# Side-chain replacements in a minibinder against a CI repressor domain protein

The target was a bacteriophage CI repressor N-terminal domain-containing protein from *Desulfolithobacter dissulfuricans*, possibly represented here by a single domain.

Target sequence: MTFEKIWERIKNETKINNFTELARVAKTTHQYVSRKKKANDFPIKWAYLVAKKYGLSTEWILTGKGPKRLDQQTTRESYENEFLELVDEWLTELTRKEPRRAEWFRYQFEDSFPGFKEWMKRREAQGQGEGDTNRNVA

Its site was largely helical. An aromatic and aliphatic surface ran from Tyr79 through Phe83, Leu86 and Trp90 to Phe105, Phe109 and Phe113, beside a more polar patch around Lys45, Tyr48 and Glu59. The binder had 64 residues in three helices.

Starting sequence: SPLEEFLRFVEFVARAIMDFEGVSPETRRTIMDLLRRLMEAKTDEERGRLISQLVSVLRPVIAQ

The two are predicted to dock like this:
Amino acid sequence: MTFEKIWERIKNETKINNFTELARVAKTTHQYVSRKKKANDFPIKWAYLVAKKYGLSTEWILTGKGPKRLDQQTTRESYENEFLELVDEWLTELTRKEPRRAEWFRYQFEDSFPGFKEWMKRREAQGQGEGDTNRNVA
Amino acid sequence: SPLEEFLRFVEFVARAIMDFEGVSPETRRTIMDLLRRLMEAKTDEERGRLISQLVSVLRPVIAQ
């Protein structure tokens, strides 16, 4: 059960041991937590608030996938690369499922960020992602 | 500046993801708050932490 699996991950990794404590962290009421449990629905906002307080990944809390804790991306290049990876994943899926929307996004993006095409061409021509990137996305 | 351009890109894409995939009003507020904090951050360490949090929230949105 999705709510119960999320709840077990939270109990195992935090000091939160009952719905009163969960409600306090999630900035809601015990009654509303109980209602969401019955509905088998764990809001992303609650997972985010728990994750932020305890240094956990929101994705891991919700799905069990990915690392339990977030890596600290302390350089500009490293967090730029992390975000670009997400964008690539999203656009790949969007292109498969809704190619007209993907094309519309591409037009809007190119209009908003005219230098980005050239930057992307340079990254694609490198083909390597060795840890030496010094380029801006824009 | 190159940083400012990247941050504009982050906001543009995050907004597009929310619009295309659909999110609850509460999830939208969470993402918008992260974007605001990211724009206000003063150090690469803080920006890195905020980017990781943002990506961690957006991945479930993309997968829904």
């Amino acid at each position: 059960m999705t709510f119960e699996k999320i709840w077990e991950r939270i109990k195992n990794e935090t000091k939160i041991n009952n719905f009163t404590e969960l409600a306090r962290v999630a900035k809601t009421t015990h009654q509303y937590v109980s209602r969401k449990k019955k509905a088998n629905d764990f809001p992303i906002k609650w997972a985010y608030l728990v994750a932020k307080k305890y240094g956990l990944s929101t994705e891991w809390i919700l799905t069990g996938k990915g690392p339990k804790r977030l890596d600290q991306q302390t350089t500009r290049e490293s967090y730029e690369n992390e975000f670009l990876e997400l964008v690539d994943e999203w656009l790949t899926e969007l292109t498969r499922k809704e190619p007209r929307r993907a094309e519309w996004f591409r037009y809007q993006f190119e209009d908003s960020f005219p230098g980005f095409k050239e930057w992307m061409k340079r990254r694609e021509a490198q083909g390597q992602g060795e840890g030496d990137t010094n380029r801006n996305v824009a | 500046s190159p940083l400012e351009e990247f941050l504009r890109f982050v906001e543009f894409v995050a907004r597009a993801i929310m619009d295309f995939e659909g999110v609850s009003p509460e999830t939208r507020r969470t993402i918008m708050d992260l974007l605001r904090r990211l724009m206000e951050a003063k150090t690469d360490e803080e920006r890195g932490r905020l980017i990781s949090q943002l990506v961690s929230v957006l991945r479930p949105v993309i997968a829904q």

All structures and changes in binding were computational predictions, and none was checked by experiment. Each variant was compared with the working design, the best so far. Below, replaced residues belong to the binder and their contact partners to the target.

## Pro2 to Ser and Asp19 to Arg

In the first helix, Pro2 had no steady partner and Asp19 grazed Arg101. The variant ranked about the same. Ser2 hydrogen-bonded to Trp119, while Arg19 only brushed Trp104, suggesting a peripheral position.

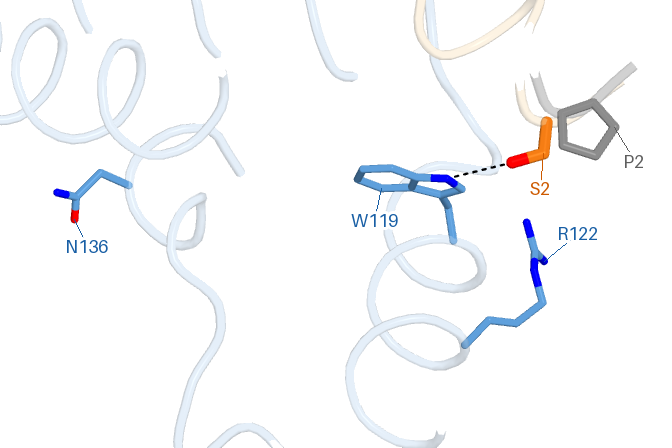
Pro2 to Ser near the target's Trp119, with the old side chain gray, the new one orange and target residues blue. In every panel, a dashed line is a polar contact in that particular model; the text follows the consensus of the predictions, so the two can differ.

## Glu5 to His and Val55 to Arg

Glu5 skimmed Phe113, and Val55, in the third helix, lay against Glu82, Phe83 and Leu86. The ranking hardly moved. His5 remained marginal, while Arg55 lost Phe83 but formed a salt bridge with Glu82, possibly an even trade.

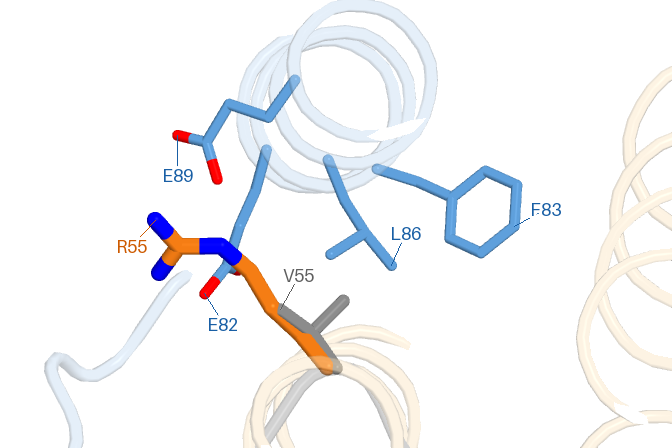
Val55 to Arg beside the target's Glu82, Phe83 and Leu86.

## Asp44 to Gln and Arg47 to Ala

Both third-helix residues hydrogen-bonded to Tyr79. Asp44 also formed a salt bridge with Arg76, whose positive charge lay close to Arg47. This variant ranked level with the working design. Gln44 bonded to the Arg76 backbone and Ala47 still touched Tyr79. Relief of repulsion may have offset the lost bonds.

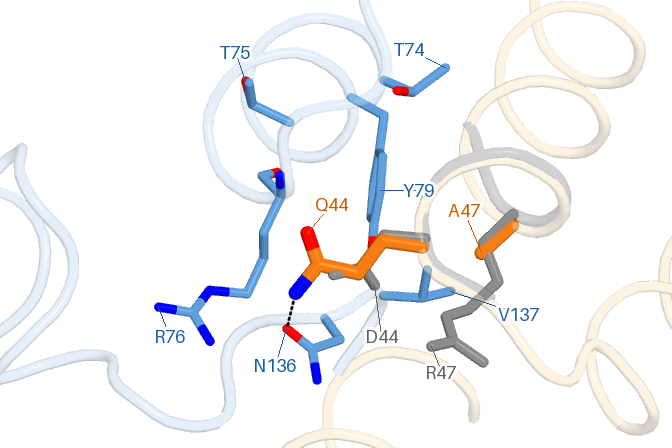
Asp44 to Gln and Arg47 to Ala near the target's Arg76 and Tyr79.

## Leu3 to Arg and Asp44 to Asn

Leu3 rested on Arg76, the salt-bridge partner of Asp44. Replacing both made little difference. Arg3 made only glancing contact, and Asn44 kept the Tyr79 hydrogen bond without the salt bridge, which again appeared dispensable.

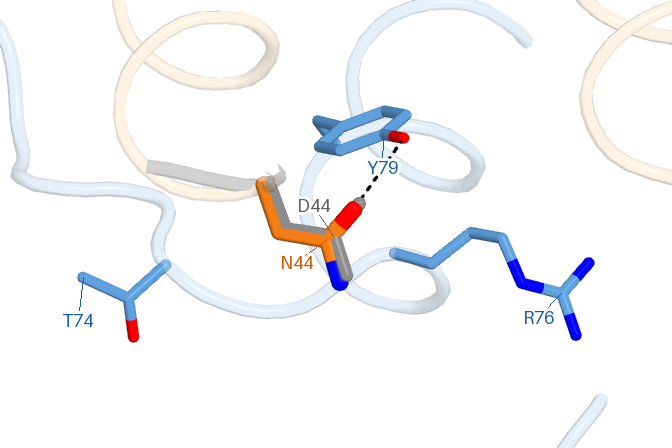
Asp44 to Asn beside the target's Arg76 and Tyr79.

## Arg8 to Lys

Arg8 lay on Phe113 and hydrogen-bonded to the Ser112 backbone. The lysine variant ranked similarly. It kept only the Phe113 contact, implying that the hydrogen bond contributed little.

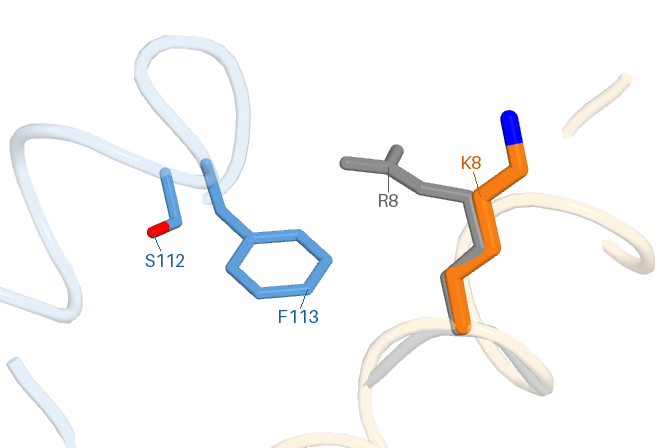
Arg8 to Lys near the target's Ser112 and Phe113.

## Arg8 to Phe and Ile17 to Met

Arg8, next to Ser112 and Phe113, was replaced together with Ile17, which touched Trp90. No clear change followed. Phe8 covered Ser112 and Phe113, and Met17 additionally reached Leu86 and Val87. The binder's Phe12 and Ala16 lost contacts, perhaps cancelling any gain.

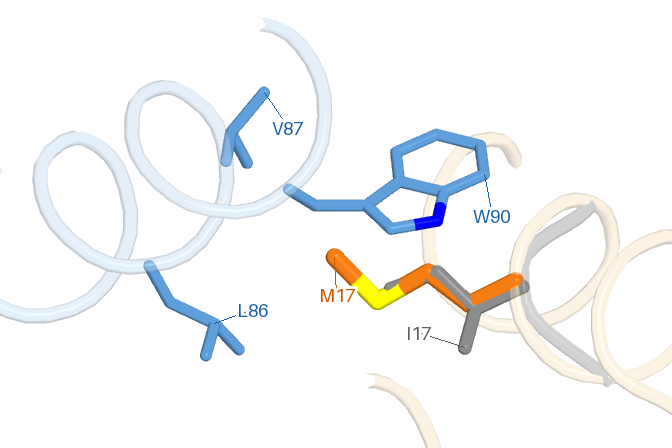
Ile17 to Met among the target's Leu86, Val87 and Trp90.

## Val10 to Ala

Val10, in the first helix, sat against Phe83. Shortening it left the ranking essentially unchanged. Ala10 still reached the ring, and the binder's Ile51 now touched it too, possibly compensating.

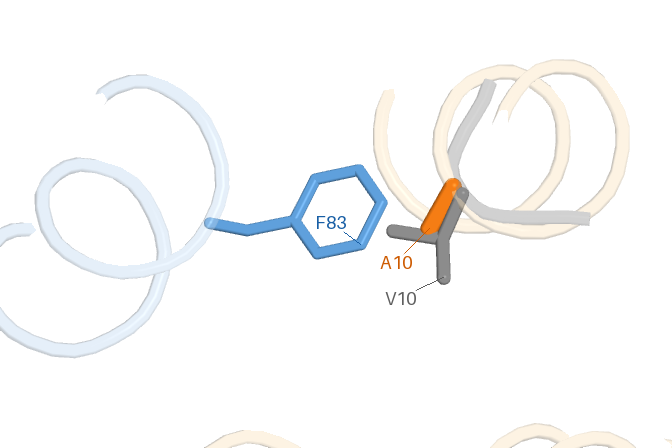
Val10 to Ala beside the target's Phe83.

## Pro2 to Ser and Ile51 to Val

Pro2 lacked a stable contact, whereas Ile51, in the third helix, leaned on Tyr79. The pair ranked neither better nor worse. Ser2 again bonded to Trp119, and Val51 retained Tyr79, so the missing methyl group apparently mattered little.

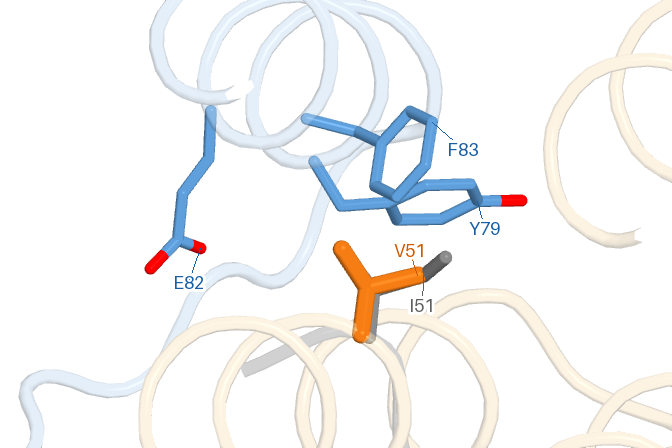
Ile51 to Val near the target's Tyr79 and Phe83.

## Glu45 to Lys and Ile62 to Val

Glu45 grazed Thr74, while Ile62, late in the third helix, met Leu86 and Trp90. The variant held about the same rank. Lys45 stayed at the margin, probably explaining the tolerated charge reversal, and Val62 kept Trp90 but lost Leu86.

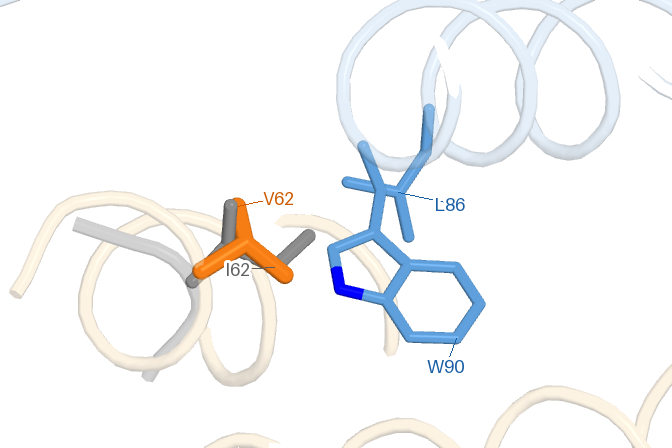
Ile62 to Val beside the target's Leu86 and Trp90.

## Phe9 to His and Ile17 to Asn

Phe9 nestled among Phe83, Leu84, Val87, Phe109, Phe113, Phe116 and Val137, and Ile17 lay on Trp90. The variant ranked far worse, and no reliable bound structure emerged. Polar groups probably suited these hydrophobic surroundings poorly, since burial strips them of water, but the effects of the replacements could not be separated.

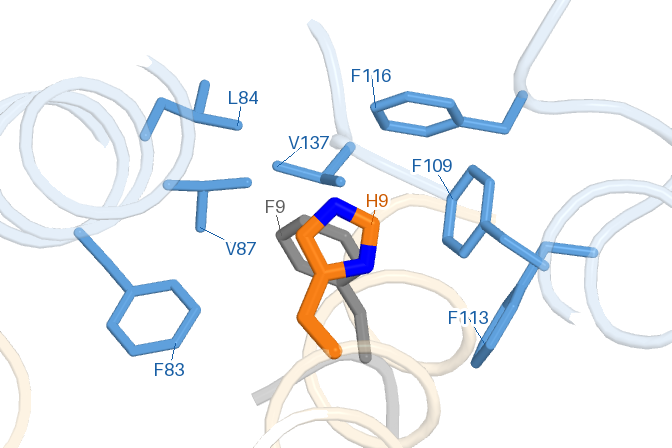
Phe9 to His, overlaid on the working design's pose, among target residues including Phe83, Val87, Phe109 and Phe116.

## Pro2 to Ser and Thr30 to Ile

Pro2 had no lasting partner, and Thr30, in the second helix, touched Tyr48. This variant ranked better and became the working design. Ser2 bonded to Trp119, while Ile30 lay against both Tyr48 and Lys45. Because earlier variants containing Ser2 had not improved, Ile30 was the likelier cause, plausibly by covering the aromatic ring and the lysine's hydrocarbon chain.

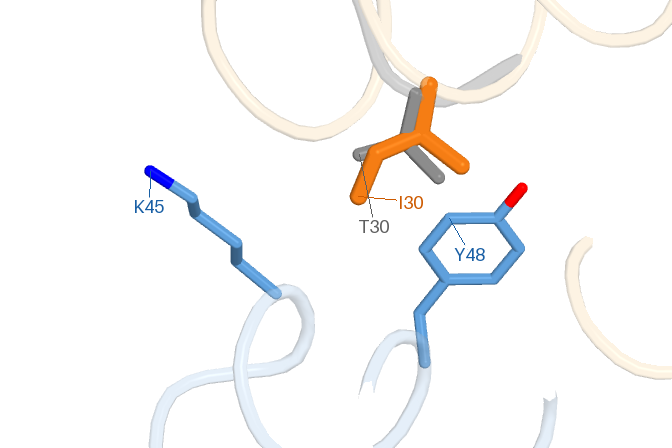
Thr30 to Ile beside the target's Lys45 and Tyr48.

## Ile62 to Leu

Ile62 contacted Leu86 and Trp90. Its isomer ranked comparably. Leu62 kept both partners, suggesting that the branching pattern was unimportant here.

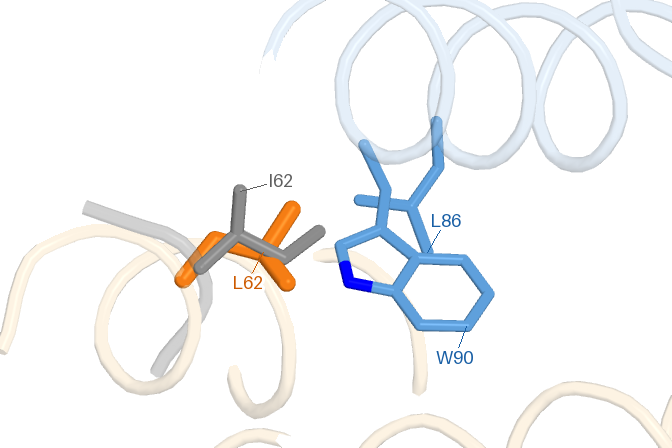
Ile62 to Leu near the target's Leu86 and Trp90.

## Ile51 to Met and Gln53 to Glu

Ile51 rested on Tyr79, while Gln53 only brushed Lys52 and Leu70. The variant ranked better, and both replacements were carried forward. Met51 spanned Tyr79 and Phe83. Glu53 hydrogen-bonded to Tyr48, formed a salt bridge with Lys52 and touched Leu70. Either the longer, flexible hydrophobic chain or the complementary charge could have been responsible.

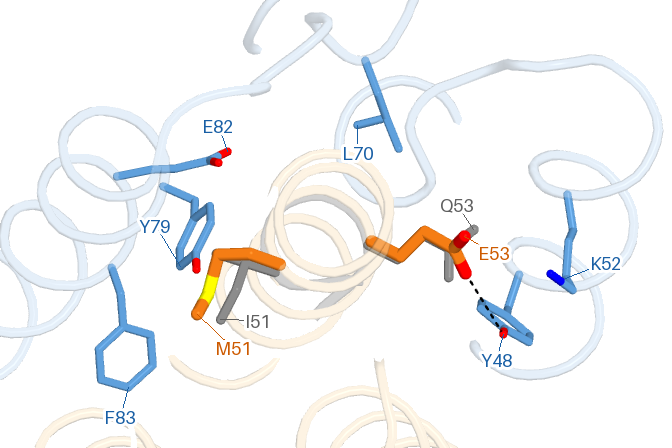
Ile51 to Met and Gln53 to Glu near the target's Tyr48, Lys52, Tyr79 and Phe83.

## Pro60 to Ala

Pro60, within the third helix, pressed against Glu59 and Leu62. Alanine ranked better and entered the working design. It made only faint contact, but the binder's Ser56 regained hydrogen bonds to Ser57 and the Thr58 and Glu59 backbone. Those bonds had come and gone in other variants without changing the ranking, so a more regular helix was perhaps the reason: alanine supplies the backbone NH that proline lacks.

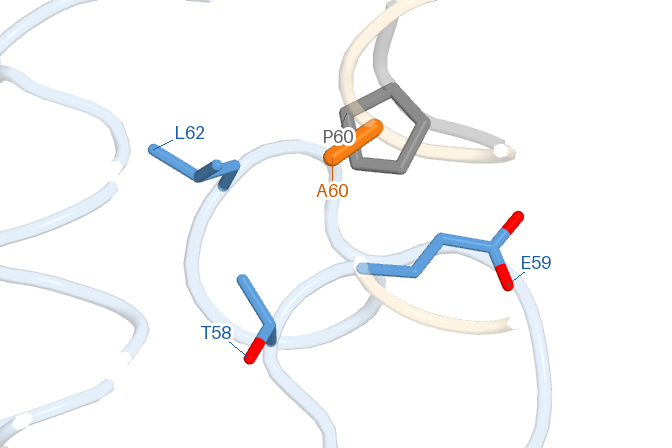
Pro60 to Ala near the target's Thr58, Glu59 and Leu62.

## Val10 to Ile and Arg47 to Lys

Val10 touched Phe83, and Arg47 lay along Tyr79 and hydrogen-bonded to it. The ranking stayed about level. Both new residues kept those partners, although Lys47 lost the hydrogen bond, which again seemed inessential.

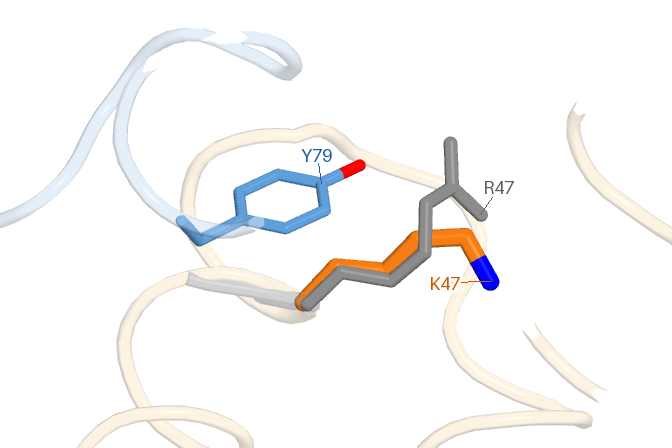
Arg47 to Lys beside the target's Tyr79.

## Phe9 to Tyr and Ser56 to Arg

Phe9 occupied the hydrophobic pocket between Phe83 and Phe116, and Ser56 bonded to the stretch from Ser57 to Glu59. Their replacement brought no appreciable change. Tyr9 left Phe83, Leu84 and Val87 but kept Phe109, Phe113 and Phe116, reached Trp119 and bonded to the Phe116 backbone. Arg56 formed salt bridges with Glu59 and Glu82. Gains and losses may have balanced.

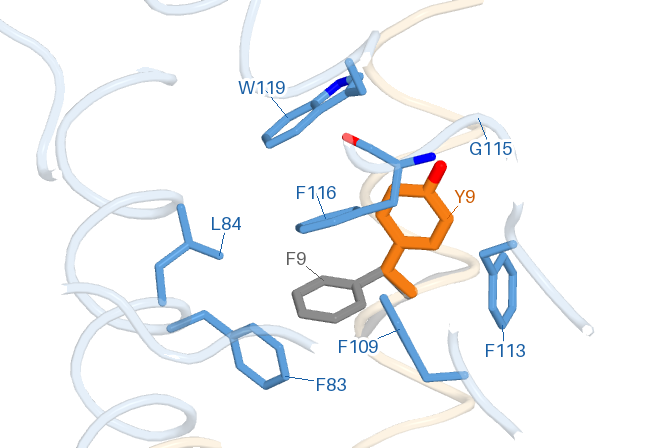
Phe9 to Tyr among target residues including Phe109, Phe113, Phe116 and Trp119.

## Ser2 to Glu and Phe6 to Trp

Ser2 hydrogen-bonded to Trp119, and Phe6 touched Tyr79, Glu80, Phe83 and Trp119. The variant ranked much as before. Glu2 lost the bond, and Trp6 kept only Glu80 and Phe83, suggesting that this end of the helix was permissive.

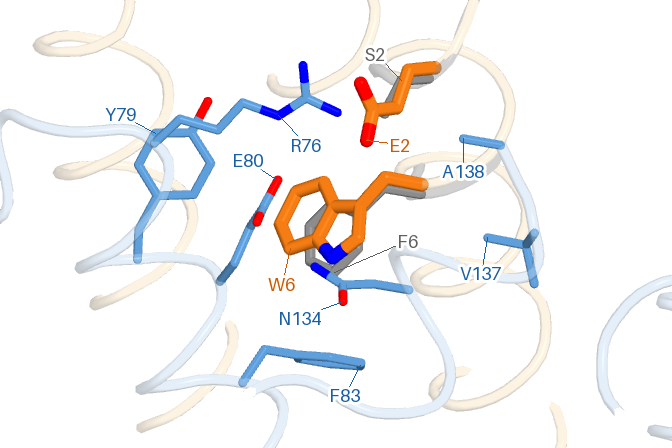
Phe6 to Trp and Ser2 to Glu near the target's Arg76, Glu80 and Phe83.

## Phe6 to Glu and Arg8 to Asp

Phe6 lay among Tyr79, Glu80, Phe83 and Trp119, and Arg8 on Phe113. With both made acidic, the ranking was about the same. Glu6 formed a salt bridge with Arg76 but sat near the like-charged Glu80, and Asp8 scarcely reached Phe113. The contacts did not explain why losing the aromatic packing cost so little.

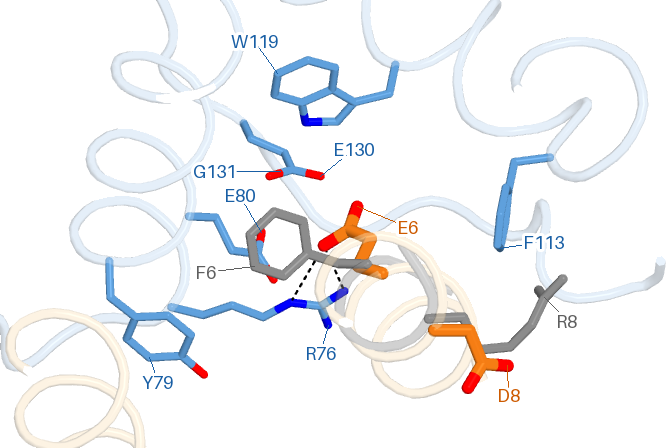
Phe6 to Glu and Arg8 to Asp near the target's Arg76, Glu80 and Phe113.

## The final design

The best design combined Ser2, Ile30, Met51, Glu53 and Ala60. It ranked far better than the start, with a confidently predicted interface.

Final sequence: SSLEEFLRFVEFVARAIMDFEGVSPETRRIIMDLLRRLMEAKTDEERGRLMSELVSVLRAVIAQ

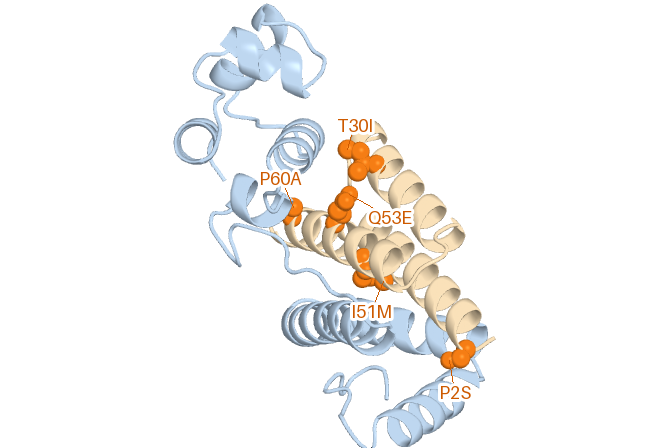
The final complex, with the target pale blue, the binder pale orange and side chains that differ from the start as orange spheres.

## What the target wants from a binder

The predictions favored a hydrophobic first-helix face, with the binder's Phe9, Phe12, Val13, Ile17 and Phe20 covering the target's surface from Phe83 to Phe116. Variants with tyrosine at position 9 or methionine at 17 held their rank, whereas making both positions polar was the combination to avoid. Positions 12, 13 and 20 were never varied.

Elsewhere, the predictions favored isoleucine at binder position 30 against the target's Lys45 and Tyr48, and alanine over helix-interrupting proline at 60. They also favored methionine at 51, against Tyr79 and Phe83, together with glutamate at 53. In the final model, Glu53 kept its hydrogen bond to Tyr48 but not its salt bridge.

Binder positions 10 and 62 accepted each aliphatic side chain tried, and positions 2, 6, 8, 44 and 47 tolerated varied chemistry. New salt bridges from positions 6, 55 and 56 brought no predicted gain in the combinations tested.